Client: Which surface of the target does this binder cover?

Consultant: A mostly helical, largely hydrophobic face of a DUF5405 family protein. The 88-residue minibinder covers it with two helices and their connecting loop. All structures and outcomes here are computed, not measured.

Client: The target sequence is: MSIRIEIGERYVVTSDSFQFILHEKKRAESGKNAGQEWLAVVGYYPKLSQLVSGLMHHDILTGSAKSFADLNAQVEQLSKRCSEAFGSYGR

The starting binder, our first baseline, is: QNPDQVMAELFKKMFDILKKGLKKMQKKVLAKNKKAGREGIPPDVITQEELSKGLAELIAEVADEFDKAEEEVYKEAAEEAAEEAANQ

Is the D4Y+M14N+L18W variant a stronger binder?

Consultant: No, it is predicted to be equivalent. Binder Trp18 trades target Val75 for Ser53, Asn14 loses target Met56, and Tyr4 replaces a hydrogen bond to target Gly90 with packing. The baseline changes only when a variant beats it.

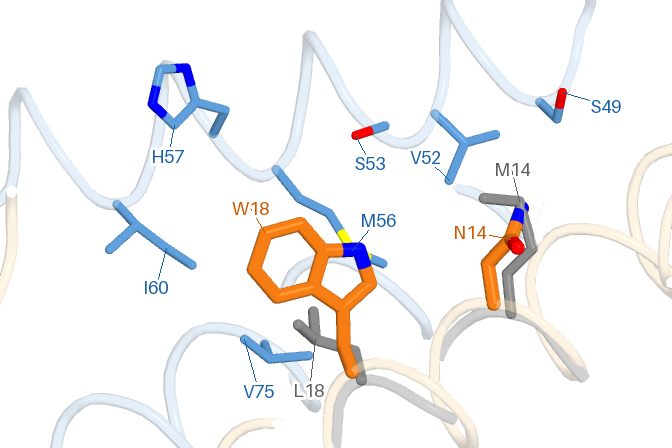
L18W and M14N near target Val52, Ser53 and Met56, with old side chains gray, new ones orange and target residues blue. Dashes in these pictures mark polar contacts in a single prediction; the text counts only contacts that most of the models share.

Client: Is A8K+V45Y likely to reinforce the interaction?

Consultant: No, the prediction leaves it as is. Binder Lys8 only grazes the target, and Tyr45 rests against target Lys66 without evident benefit.

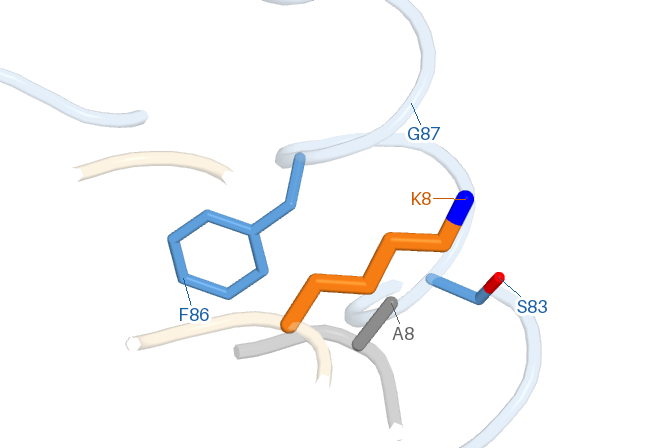
A8K near target Ser83, Phe86 and Gly87.

Client: Does V29T+V45R+I46V push affinity up or down?

Consultant: Neither, as modelled. Binder Thr29 still meets target Phe68, and Arg45 stays peripheral. The shorter Val46 loses target Leu71 but keeps its backbone hydrogen bond to Lys66, which may matter more.

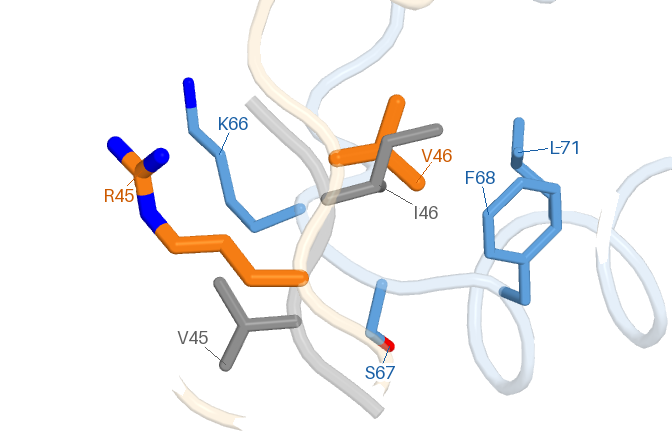
I46V and V45R beside target Lys66, Ser67, Phe68 and Leu71.

Client: Is K19E bad news for binding?

Consultant: No, the predicted news is neutral. Reversing the charge removes a salt bridge to target Glu76 and loosens contact with Val75, so these apparently contribute little.

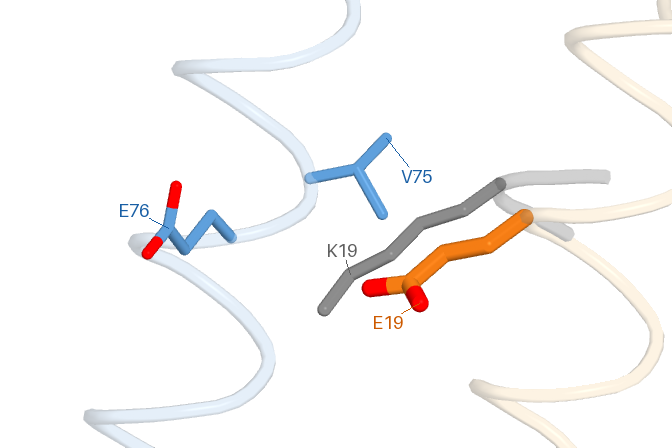
K19E beside target Val75 and Glu76.

Client: Does F11D+L22P+I59Y lose or gain affinity?

Consultant: It loses predicted affinity. Binder Asp11 brings charge into a hydrophobic patch and gives up target Leu48 and Val52, while Pro22 may strain the first helix. Either could outweigh the new hydrogen bonds from Tyr59 to the target backbone.

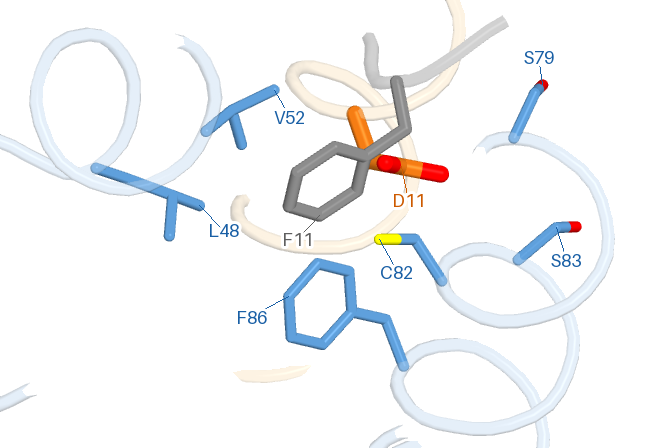
F11D among target Leu48, Val52, Cys82 and Phe86.

Client: Is L18S+Q26N+L51F stronger than the baseline?

Consultant: No, it is predicted to be weaker. The small binder Ser18 loses target Val75, and Phe51 shifts from target Ile60 and Leu61 toward Ser67 and Phe68. The binder loop also loses its backbone pairing with the target, possibly through crowding by that ring.

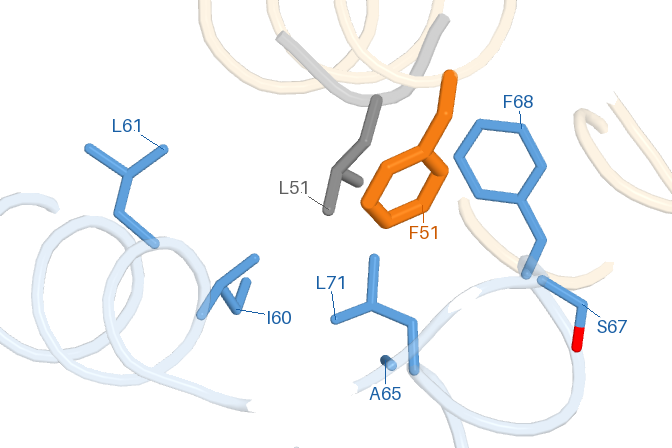
L51F among target Ile60, Leu61, Phe68 and Leu71.

Client: Is L18M+Q48R+F66Y likely to reinforce the interaction?

Consultant: Yes, reinforcement is predicted, making this the baseline. Binder Gln48 only brushes target Leu61, whereas Arg48 hydrogen-bonds to the backbone of target Ile60, Leu61, Gly63 and Ala65. Arginine suits the carbonyls exposed where a helix ends. Binder Met18 and Tyr66 keep their predecessors' contacts, so Arg48 is a plausible cause, though never isolated.

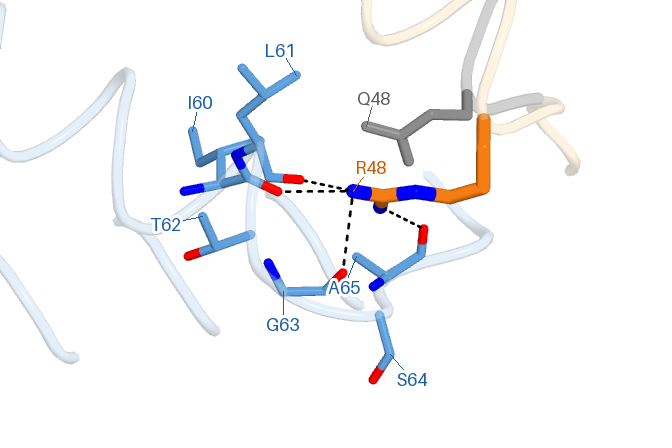
Q48R beside target Ile60, Leu61, Gly63 and Ala65.

Client: Which way does D44Y+L55K push affinity?

Consultant: Sharply down, in the prediction. Binder Tyr44 loses aspartate's hydrogen bonds to the backbone of target Phe68 and Ala69, and binder Ile46 unpairs from target Lys66. Lys55 also gives up leucine's packing against target His57 and Leu61. Both substitutions may contribute.

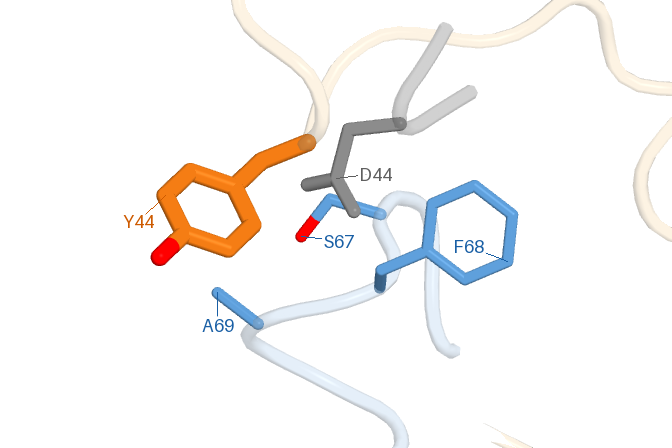
D44Y beside target Ser67, Phe68 and Ala69.

Client: Is Y66L bad news?

Consultant: No, good news: predicted binding rises, and this becomes the baseline. Tyrosine rests on target Ser49, while leucine only skims Ser49 and Ser53. The benefit may be indirect, with a smaller side chain letting the helices resettle: binder Met18 moves from target Val75 to Val52 and Ser53, and binder Glu70 reaches target Leu48.

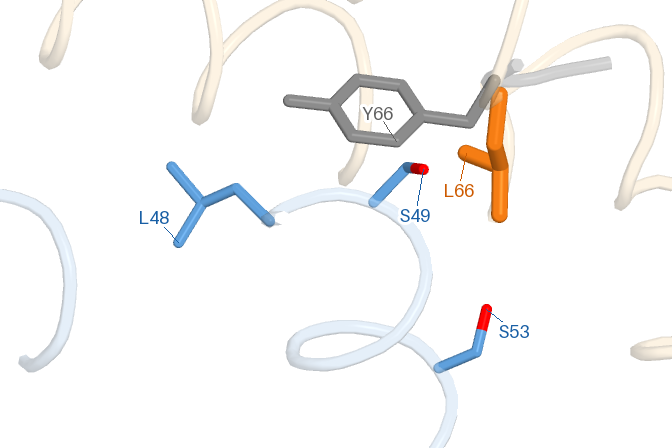
Y66L near target Leu48, Ser49 and Ser53.

Client: Does F15P+V45Q+L51Y gain or lose affinity?

Consultant: It is predicted to lose a great deal. Binder Phe15 nestles among target Val52, Val75, Leu78, Ser79 and Cys82; proline vacates that patch and probably distorts the helix. Binder Tyr51 also loses target Ile60, and Gln45 makes no lasting contact.

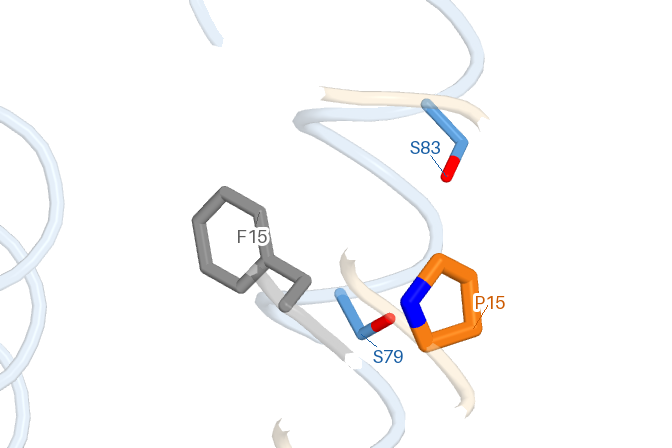
F15P near target Ser79 and Ser83, with the old binder overlaid on the new pose.

Client: Is D4Y+F11M a stronger binder?

Consultant: Yes, stronger as computed, and it becomes the baseline. Binder Tyr4 spreads across target Ile3, Ile5, Phe86 and Tyr89, nonpolar company for its ring, where aspartate meets only Gly87. Binder Met11 retains phenylalanine's hydrophobic partners. D4Y also appears in an earlier neutral variant, so any benefit may depend on context.

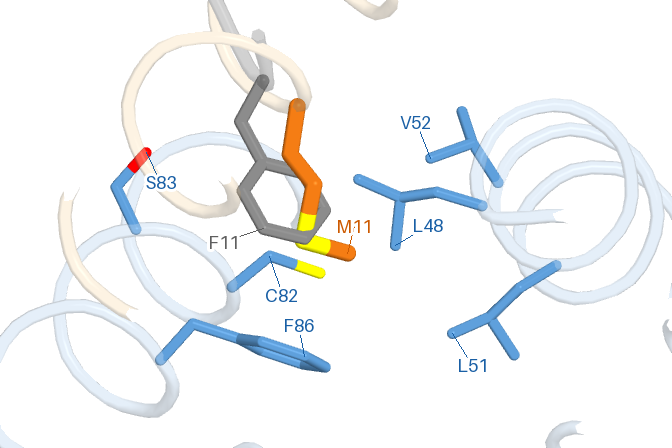
F11M among target Leu48, Val52, Cys82 and Phe86.

Client: Would M14N+M18L reinforce the interaction?

Consultant: No, it is expected to stay about the same. Binder Asn14 loses target Leu48 and Leu18 loses target Ser53, but they still cover target Val52 and Met56.

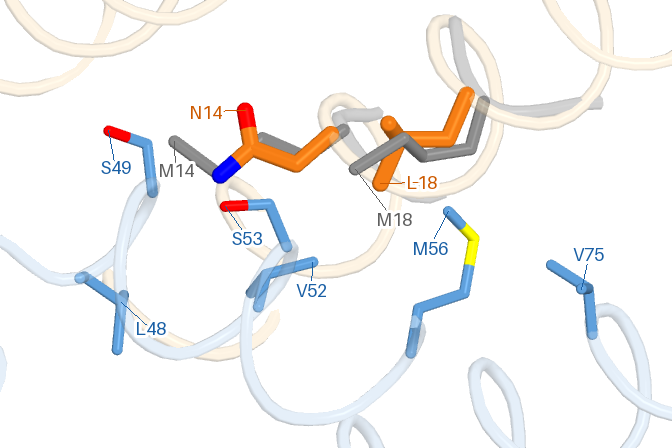
M14N and M18L near target Leu48, Val52, Ser53 and Met56.

Client: Does M14N alone move affinity up or down?

Consultant: Neither, by the prediction. Asparagine keeps target Ser49 and Val52, suggesting that methionine's reach to Leu48 is dispensable.

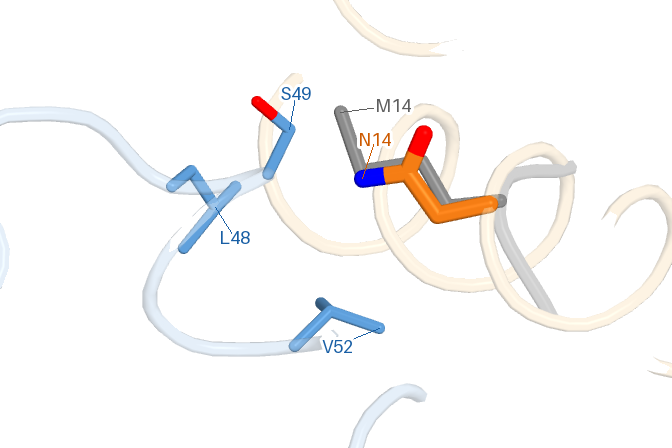
M14N beside target Leu48, Ser49 and Val52.

Client: Is M14N+M18W+V62I bad news for binding?

Consultant: Yes, predicted binding suffers. Binder Trp18 keeps target Ser53 and Met56, Asn14 behaves as before, and Ile62 has no stable contact. Binder Ala8 loses its hydrogen bond to target Ser83. Added bulk might shift the helices, but tryptophan is tolerated in the first variant, so the cause is unclear.

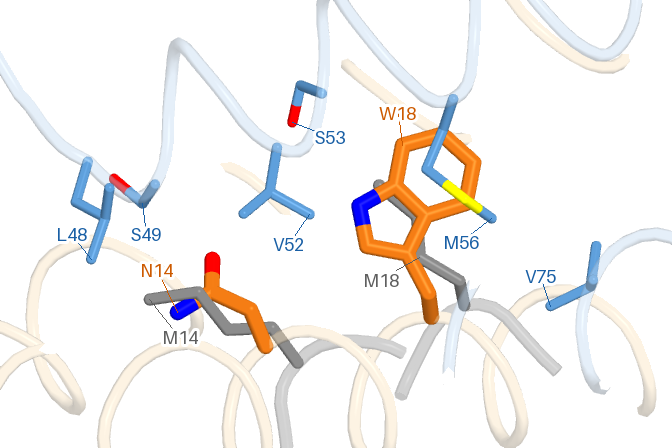
M18W and M14N near target Ser49, Val52, Ser53 and Met56.

Client: Does K12D+L66D lose or gain affinity?

Consultant: It loses heavily, as modelled. Binder Asp12 gains a hydrogen bond to target Ser83 while binder Ala8 loses its own, and Asp66 lies against target Ser49. These contacts hardly explain the drop; shielding a carboxylate from water may be the cost.

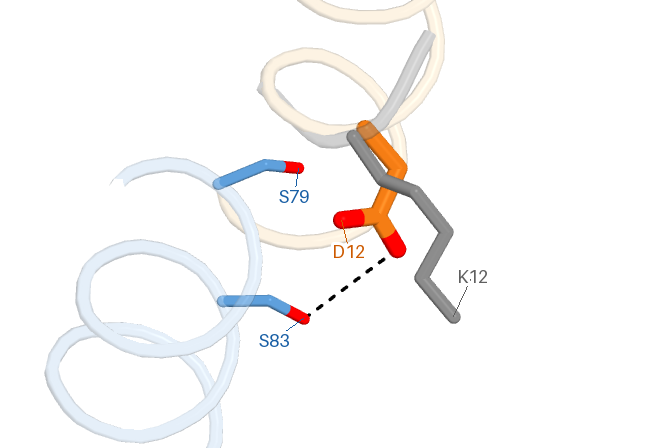
K12D beside target Ser79 and Ser83.

Client: Is M18L alone stronger than the baseline?

Consultant: No, it is computed to be equivalent. Leucine gives up target Ser53 but keeps Met56, which apparently accepts either hydrophobic side chain.

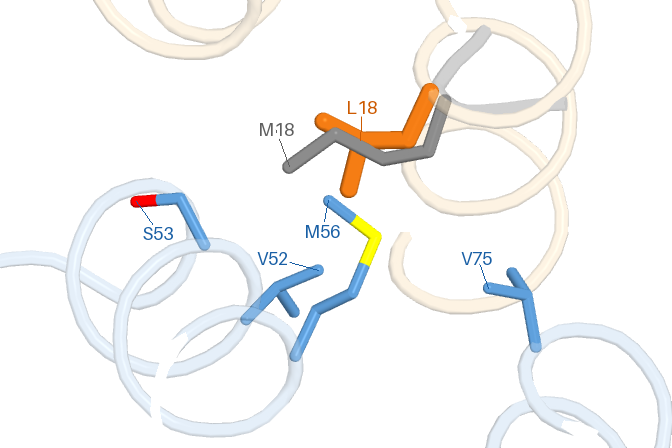
M18L near target Val52, Ser53 and Met56.

Client: Is S52E likely to reinforce the interaction?

Consultant: No, predicted binding stays level. Glutamate lies against target Leu61, which serine scarcely reaches, but that brings no clear gain.

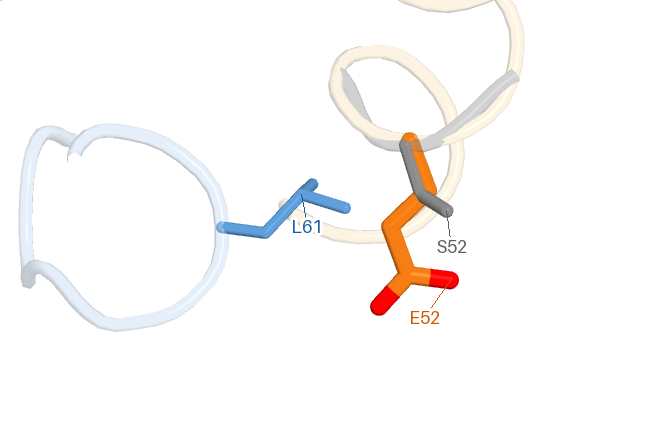
S52E beside target Leu61.

Client: Does L10V+M14N+S52E push affinity up or down?

Consultant: Up, in the prediction, so it becomes the baseline. Binder Val10 keeps target Leu48, while Asn14 and Glu52 make the same contacts as they do singly. Binder Asp67 regains a salt bridge with target Lys47, and binder Leu22 reaches target Met56. Since M14N and S52E are each neutral, L10V or the combination probably helps.

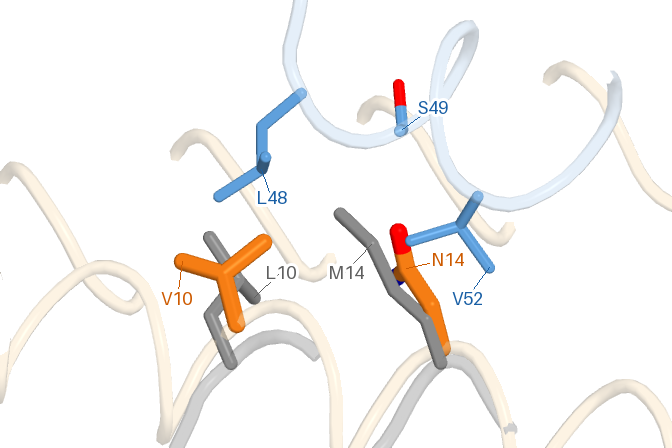
M14N and L10V beside target Leu48, Ser49 and Val52.

Client: Which design is best overall?

Consultant: That one, predicted to be far better than the start. It carries D4Y+L10V+F11M+M14N+L18M+Q48R+S52E+F66L, and its sequence is: QNPYQVMAEVMKKNFDIMKKGLKKMQKKVLAKNKKAGREGIPPDVITREELEKGLAELIAEVADELDKAEEEVYKEAAEEAAEEAANQ

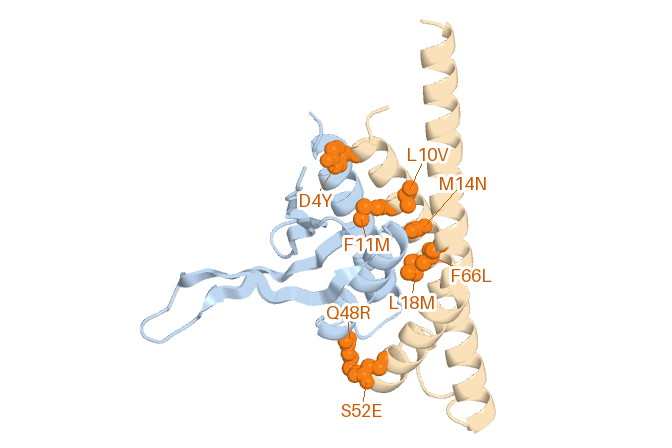
The final complex, with the target pale blue, the binder pale orange and side chains that differ from the start as orange spheres.

Client: What does this target want from a binder?

Consultant: The predictions favor a hydrophobic stripe along the binder's first helix: tyrosine at 4 against target Ile3, Ile5 and Tyr89, methionine or phenylalanine at 11 and phenylalanine at 15 around target Val52 and Cys82, and methionine or leucine at 18 and leucine at 22 by target Met56.

They also favor hydrogen bonds to the target backbone between Ile60 and Ala69, supplied by binder Asp44, the main chain at 46, and Arg48. On the second helix, leucines at 51 and 55 cover target Ile60, leucine beats tyrosine at 66, and acidic residues face target Lys47. Binder positions 14, 19 and 45 look tolerant.

They disfavor prolines in the first helix, aspartate at 11 or 66, lysine at 55, aromatics at 51 and disruption of the loop's backbone pairing. Those warnings come from combined substitutions, so individual blame remains uncertain.